A glutamate in a surface loop of the target sat at the heart of this site, surrounded by side chains from all three CDRs of the starting nanobody. More acidic residues lay nearby, alongside a hydrophobic patch formed largely by strands. The target was katanin p80 WD40 repeat-containing subunit B1-like, from Eumetazoa, possibly a single domain of it.

Target sequence: MSNPKRSWKLQEFVAHSANVTCLAMGPASGRVMVTGGEDKKVNMWAVGKPNVILSLSGHTSTVECVQFNNSEELVCAGSQSGSLKIWDLEAAKIVRTLTGHKANIKCLDFHPYGEFVASGSLDTTVRLWDVRRKGCIVSYKVN

Starting nanobody: DVQLQASGGGSVQAGGSLRLSCVASQNILSSFAVGWYRQVPGSQRERVALITRFYTIPAGSVEGRFTISRDNAKNSIYLQMNNLKPEDSAVYYCRAKLSNIYWGQGTQVTVSS

Structure prediction before any mutation:
Amino acid sequence: MSNPKRSWKLQEFVAHSANVTCLAMGPASGRVMVTGGEDKKVNMWAVGKPNVILSLSGHTSTVECVQFNNSEELVCAGSQSGSLKIWDLEAAKIVRTLTGHKANIKCLDFHPYGEFVASGSLDTTVRLWDVRRKGCIVSYKVN
Amino acid sequence: DVQLQASGGGSVQAGGSLRLSCVASQNILSSFAVGWYRQVPGSQRERVALITRFYTIPAGSVEGRFTISRDNAKNSIYLQMNNLKPEDSAVYYCRAKLSNIYWGQGTQVTVSS
């Protein structure tokens, strides 16, 4: 029987006023994280601190997934309606709204070198988006 | 257009303190995201501390030892660095961001054991 404790609870706190649906850790420092919820908010936290440091409102449906870019300056959040929004965290502003998916955004990721986002949806497609421009670069059907 | 002048670097023994200053050519404190970054040769710049209109982020790798502050009257931001360690040796840059990103020229910090 192997049960050395490999983990322990450091902290627990209420992150959203409704169900928490997604989170991501900052890939550069690991000292920030973002959460998304059914309250349509994206909340930013300093890791280890229980108080929200930035609350982003602007989504009109449940936030389903979130991810930082590599520099931790941008967050992309995908919603139940199929839209994605890219937030400039330092300005606390939406810099892009990416539309085209016809159903829930279930996953997304930033390109490590460029200003591109990939997103996957219940509409059976994966899309690639250029953050610097409006609109989708490529759409892939997955059957 | 914003110009940033960083100063206050130098050599110090481990356990020592330094205070970095960054003076801007125009008022940066009410609108800009301002911060300090550091870079060791061959590595990417690492964010050390950030102040925005909305929040402040201290760097986790320097938890509790570094404090960012700003002074509106002097159009300046500061980084107070305490209990310095050899791994804190780097070139330190101040940065201001609004629509554009502006960098200071950097100031060398060298911590000896």

All structures were predicted, and changes in binding were computed from them rather than measured. Numbering is sequential along each chain and follows no antibody scheme.

The first step changed the binder's Thr52 to Glu and Ile57 to Leu in CDR2, where they had touched target Glu90 and Val32, respectively. The variant was predicted to bind more weakly than the start, and it could not be placed reliably. Repulsion between the new carboxylate and Glu90 was plausible, though this step did not separate the mutations.

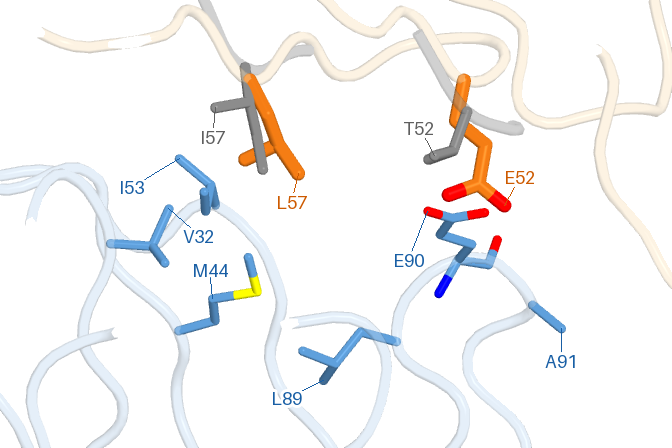
Thr52 to Glu and Ile57 to Leu, laid onto the earlier pose near target Glu90 and Val32, with old side chains gray, new ones orange and target residues blue. Here and below, any dashes link polar atoms that lie close in one sampled model; the text goes by what most predictions agree on, which may be fewer bonds.

Again from the start, Ala33 in CDR1, which rested against target Glu90, became Val. This was expected to reduce affinity sharply. No dependable binding mode emerged, perhaps because a branched side chain needed more room than Glu90 allowed.

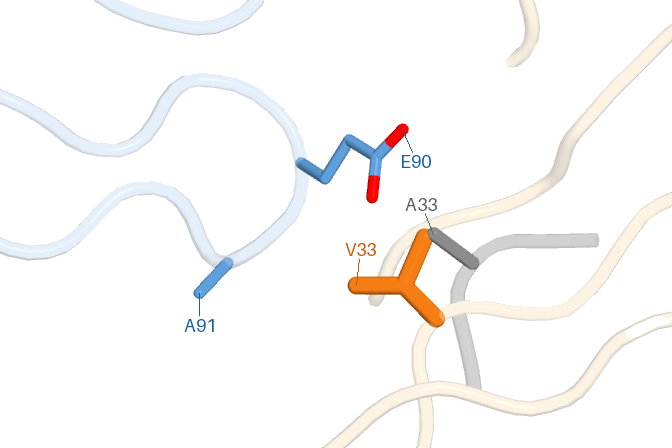
Ala33 to Val, beside target Glu90 and Ala91.

The next step paired Ala33 to Gly, at that same contact, with Pro58 to Tyr, at a CDR2 position that had no steady partner. The result was expected to be a stronger binder and became the best design so far. Gly33 only grazed Glu90, and Tyr58 made no lasting contact. Binder Phe32 now met target Ala91, while Lys97 traded its salt bridge to Glu90 for simple packing. Losing the methyl group may have let CDR1 settle differently, but neither mutation could be credited alone.

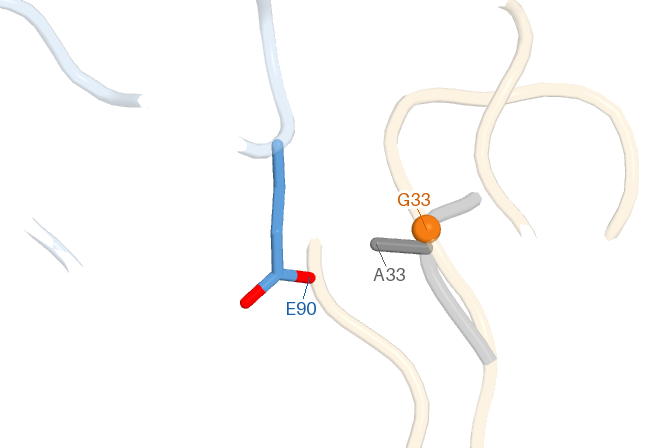
Ala33 to Gly, beside target Glu90.

On that design, Ser30 to Asn altered a CDR1 residue with no consistent target contact. Predicted affinity stayed about the same, and Ser was kept. Asn found no partner either, which probably explained the indifference.

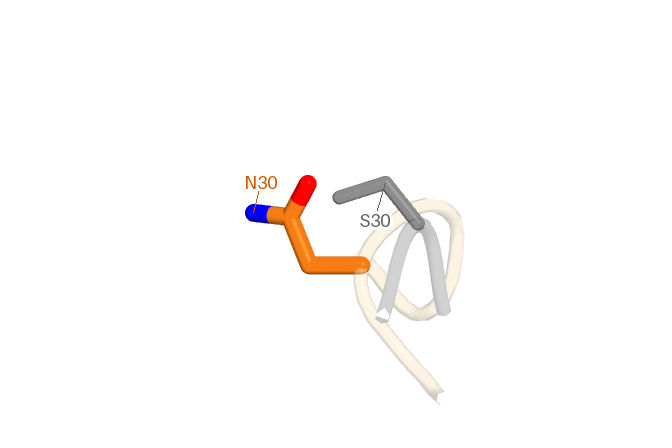
Ser30 to Asn, with no target residue close enough to draw.

Phe32 to Thr replaced the CDR1 ring lying against target Ala91. The variant was expected to bind about as well and was not adopted. Thr touched Glu90 and Ala91, while binder Lys97 lost its packing with Glu90. An aromatic ring seemed dispensable here.

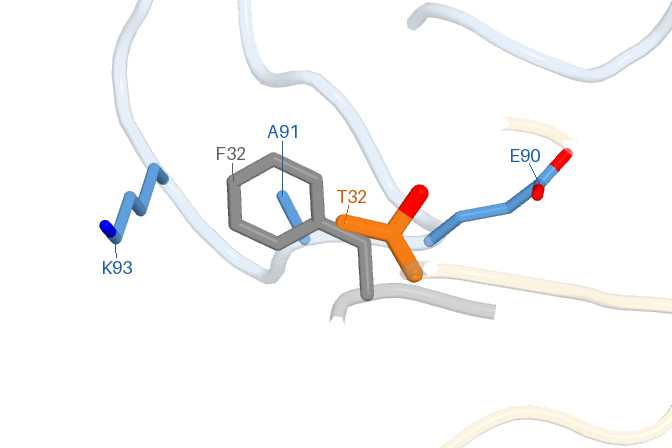
Phe32 to Thr, near target Glu90, Ala91 and Lys93.

Ile57 to Leu was then made alone, at the contact with target Val32. It was expected to enhance affinity and was carried forward. Leu still met Val32, so its different branching may simply have fitted the hydrophobic surface better. This pointed to Glu52 as the likely liability in the first step, although the background had since changed.

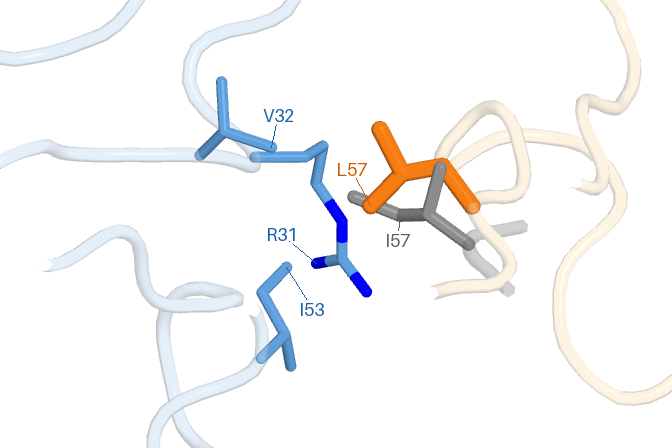
Ile57 to Leu, near target Arg31, Val32 and Ile53.

Phe32 to Val came together with Thr52 to Arg. In the best design so far, both old residues touched target Glu90, and Phe32 also met Ala91. The pair was predicted to bind far more weakly. The nanobody shifted, with Arg52 hydrogen bonding to the target's Glu72 backbone and lying against Leu89 and Glu90, while Val32 scarcely reached Glu90. Other new contacts formed, but binder Leu50 left Glu90, Tyr55 lost its hydrogen bond to the Leu89 backbone, and Glu63 lost its salt bridge to target Arg31. The long arginine may have displaced a better arrangement, though its effect was not isolated.

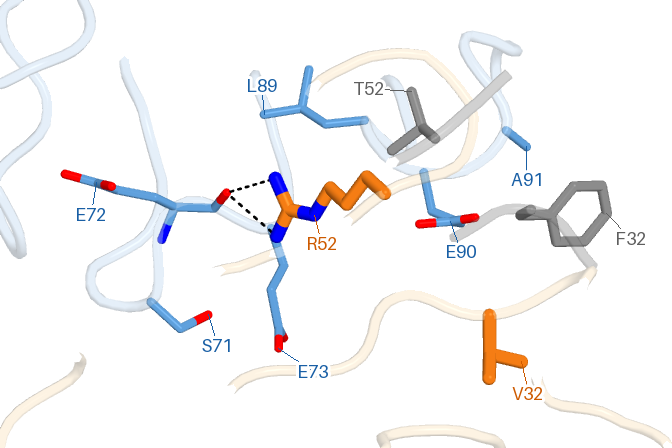
Phe32 to Val and Thr52 to Arg, near target Glu72, Leu89, Glu90 and Ala91.

Another step combined Leu50 to Asn with Arg95 to Thr. Leu50 in CDR2 had leaned on target Glu90, and Arg95 in CDR3 had formed salt bridges with Glu73 and Glu90. A much weaker binder was expected, with no trustworthy placement. Lost packing, lost charge pairing or both could have been responsible.

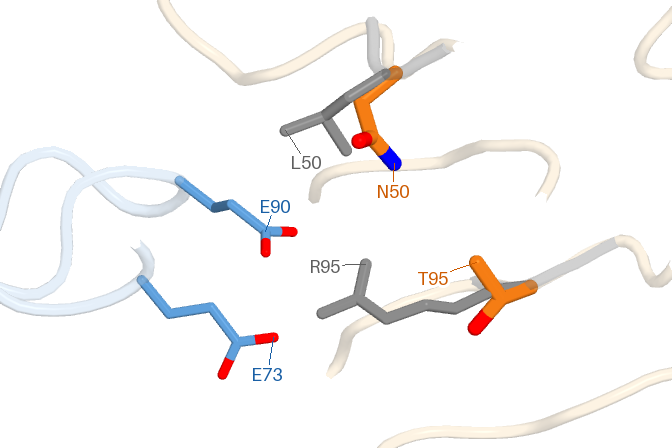
Leu50 to Asn and Arg95 to Thr, laid onto the earlier pose near target Glu73 and Glu90.

Arg95 to His changed only the residue bridging those glutamates. Predicted affinity fell steeply, and the binding mode became uncertain. Histidine is shorter and mostly uncharged at neutral pH, so it probably could not maintain the salt bridges.

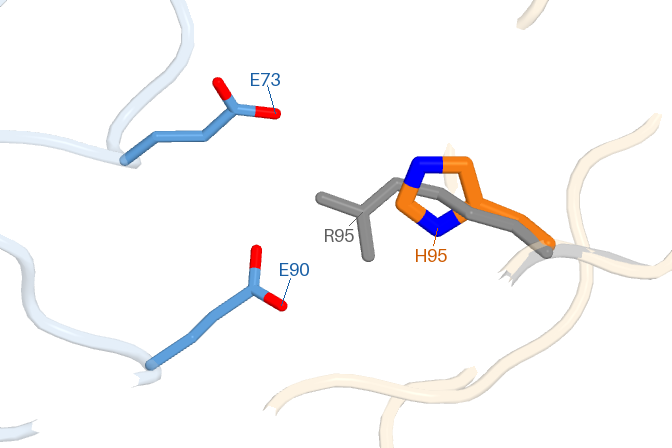
Arg95 to His, laid onto the earlier pose near target Glu73 and Glu90.

In CDR2, binder Phe54, which sat against target Leu54 and Ala92, became Tyr. The mutation was expected to leave affinity essentially unchanged, and Phe stayed. Tyr kept the same partners, suggesting that the ring did the work and the hydroxyl added little.

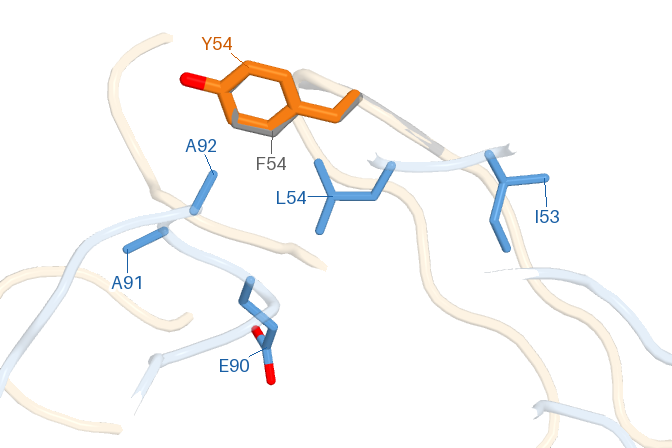
Phe54 to Tyr, near target Leu54 and Ala92.

Gly33 to Pro replaced the residue that just brushed target Glu90. This variant was predicted to bind more weakly. Pro made fuller contact with Glu90 and binder Lys97 regained its salt bridge there in place of packing, but Phe32 came away from Glu90 and Ala91. The rigid ring may have held CDR1 in a less suitable shape.

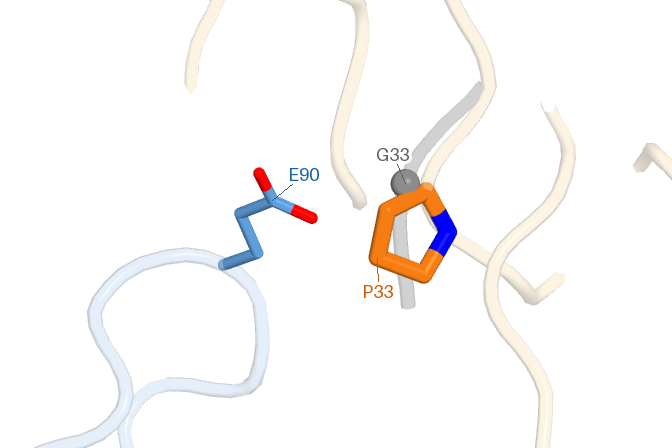
Gly33 to Pro, beside target Glu90.

Phe32 to Tyr added a hydroxyl to the ring touching target Glu90 and Ala91. No real change in binding was predicted, so the best design so far stood. Tyr gained a hydrogen bond to target Lys93 while binder Tyr55 lost its own to the Leu89 backbone, and these effects may have cancelled.

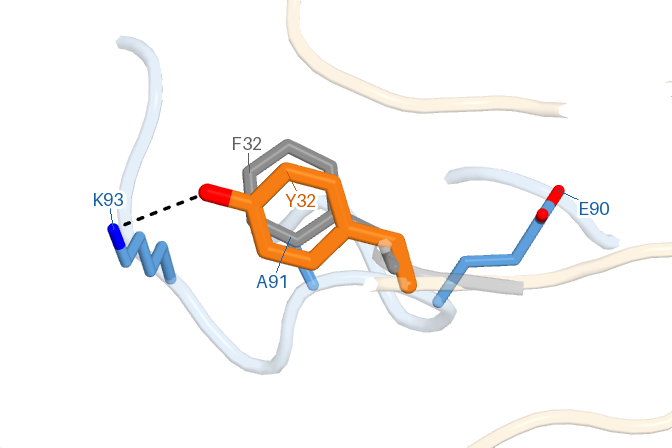
Phe32 to Tyr, near target Glu90, Ala91 and Lys93.

Arg95 to Gly removed the side chain paired with target Glu73 and Glu90. It was expected to reduce affinity greatly, and no convincing complex formed. As with histidine, the likely cause was the absence of a long, positive side chain between the acids.

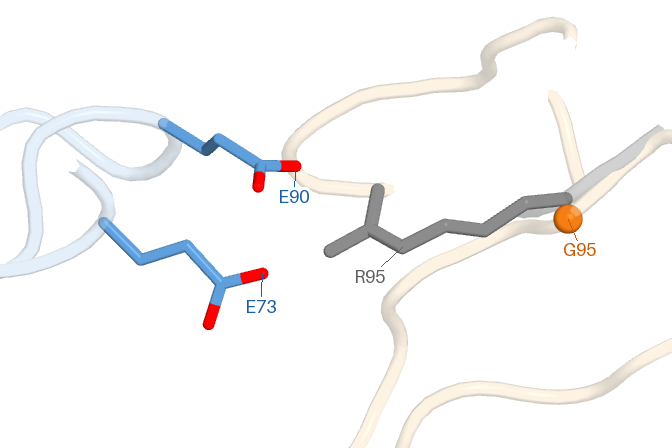
Arg95 to Gly, laid onto the earlier pose near target Glu73 and Glu90.

Arg53 to Asp reversed a CDR2 charge that made only glancing contact with target Ala91. The variant was expected to be an equally strong binder, more or less, and was set aside. Asp had no steady partner, binder Phe54 picked up Ala91, and Lys97 slipped off Glu90. Charge seemed to matter little at this peripheral position.

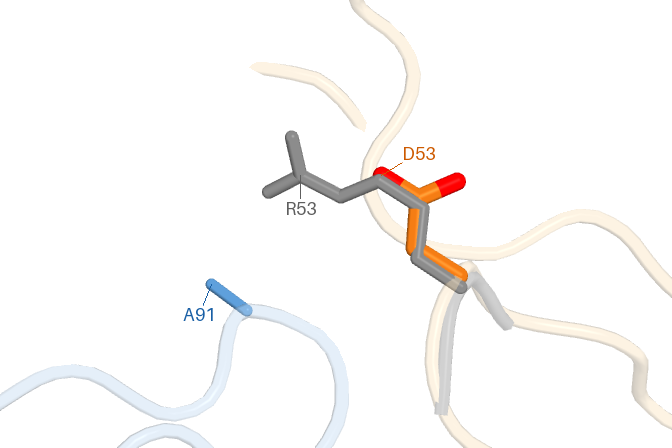
Arg53 to Asp, near target Ala91.

Tyr55 to Met replaced a CDR2 residue nestled among target Met44, Ile53, Leu54 and Leu89 and hydrogen bonded to the Leu89 backbone. Far weaker binding was predicted, without a reliable orientation. Methionine is hydrophobic but offers neither a broad ring nor a hydroxyl. Since the Tyr32 variant had tolerated losing that hydrogen bond, the ring's packing may have been the greater loss.

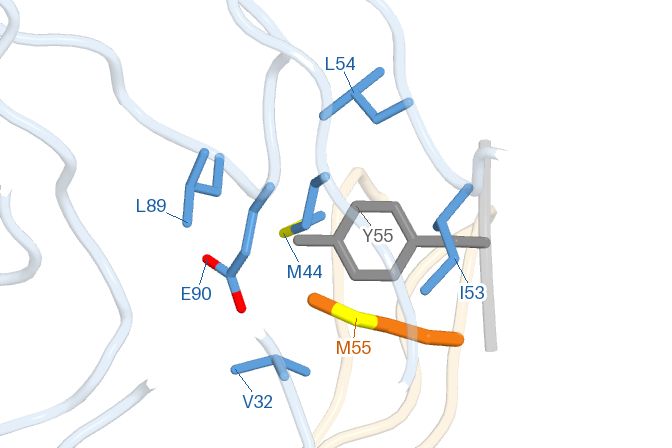
Tyr55 to Met, near target Met44, Ile53, Leu54 and Leu89.

Leu50 to Arg put a positive charge where leucine had lain against target Glu90. The variant was expected to be a much weaker binder, and its position on the target was unresolved. Despite the complementary charge, arginine may have been too long for the space or been repelled by the binder's own Arg95.

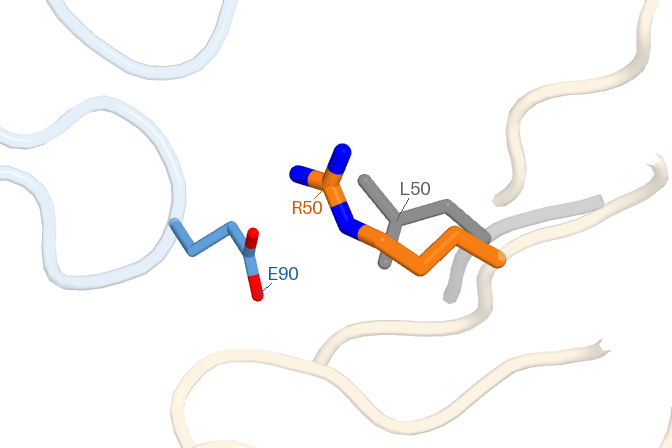
Leu50 to Arg, laid onto the earlier pose near target Glu90.

Phe32 to Asp exchanged the ring on target Glu90 and Ala91 for a small acid. This design was predicted to bind more tightly and became the best design so far. Asp kept those contacts but sat near target Asp88, where like charges would ordinarily repel. The contacts did not explain the gain.

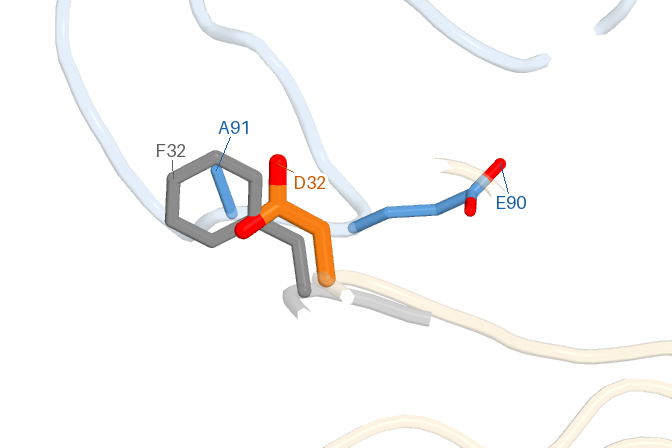
Phe32 to Asp, beside target Glu90 and Ala91.

Asp32 to Asn then neutralized that residue, which touched Glu90 and Ala91 close to Asp88. The mutation was expected to reduce affinity, so Asp remained. Asn packed similarly without the like-charge pairing, and binder Phe54 gained contact with Ala91. The comparison suggested a preference for the carboxylate itself, for no evident structural reason.

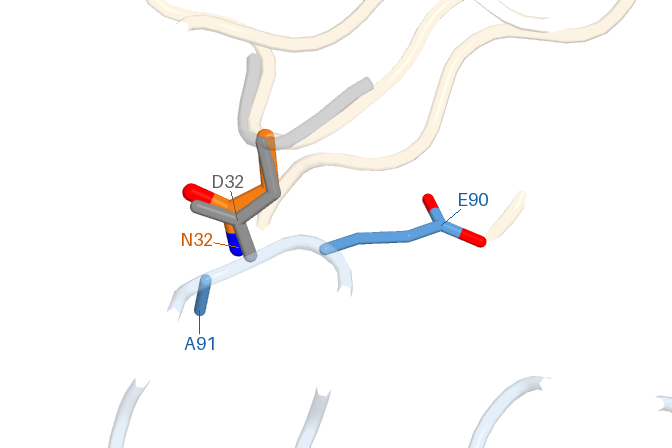
Asp32 to Asn, beside target Glu90 and Ala91.

The best design overall carried Phe32 to Asp, Ala33 to Gly, Ile57 to Leu and Pro58 to Tyr. It was predicted to bind far more tightly than the start, with moderate confidence in the modelled interface.

Final nanobody: DVQLQASGGGSVQAGGSLRLSCVASQNILSSDGVGWYRQVPGSQRERVALITRFYTLYAGSVEGRFTISRDNAKNSIYLQMNNLKPEDSAVYYCRAKLSNIYWGQGTQVTVSS

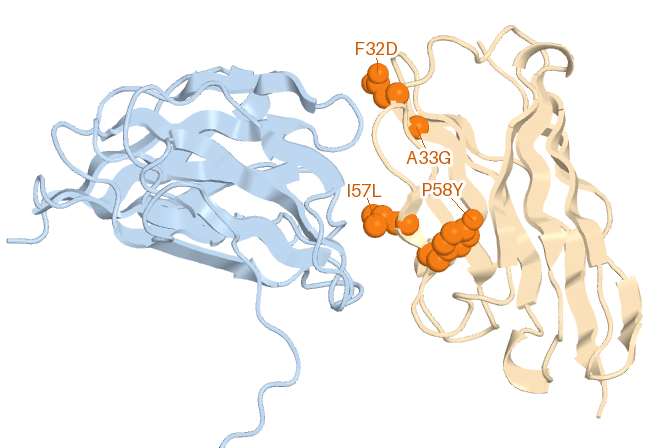
The final complex, with the target pale blue, the binder pale orange and side chains that differ from the start as orange spheres.

The predictions favored a binder that engaged both the acidic loops and the hydrophobic patch. The clearest requirements were Arg95, reaching target Glu73 and Glu90, and Tyr55, set among Met44, Ile53, Leu54 and Leu89. Around that tyrosine, they favored Leu57 against target Val32 and Ile53, and accepted Phe or Tyr at binder position 54. Salt bridges from binder Arg47 to target Glu72, Glu63 to Arg31 and Lys49, and Lys97 to Asp88 completed the interface, though these residues were never mutated.

Around target Glu90, the predictions favored keeping Leu50 and Thr52, with a very small residue at position 33, although the benefit of Gly was never separated from that of Tyr58. Binder position 32 tolerated varied side chains and did best with Asp, while the mutations at 30 and 53 made little difference. The changes to avoid were replacing Arg95 or Tyr55, putting Val or Pro at 33, and introducing Arg at 50 or, probably, either charge at 52. Acidic as this site was, adding an arginine beside Glu90 never improved predicted affinity.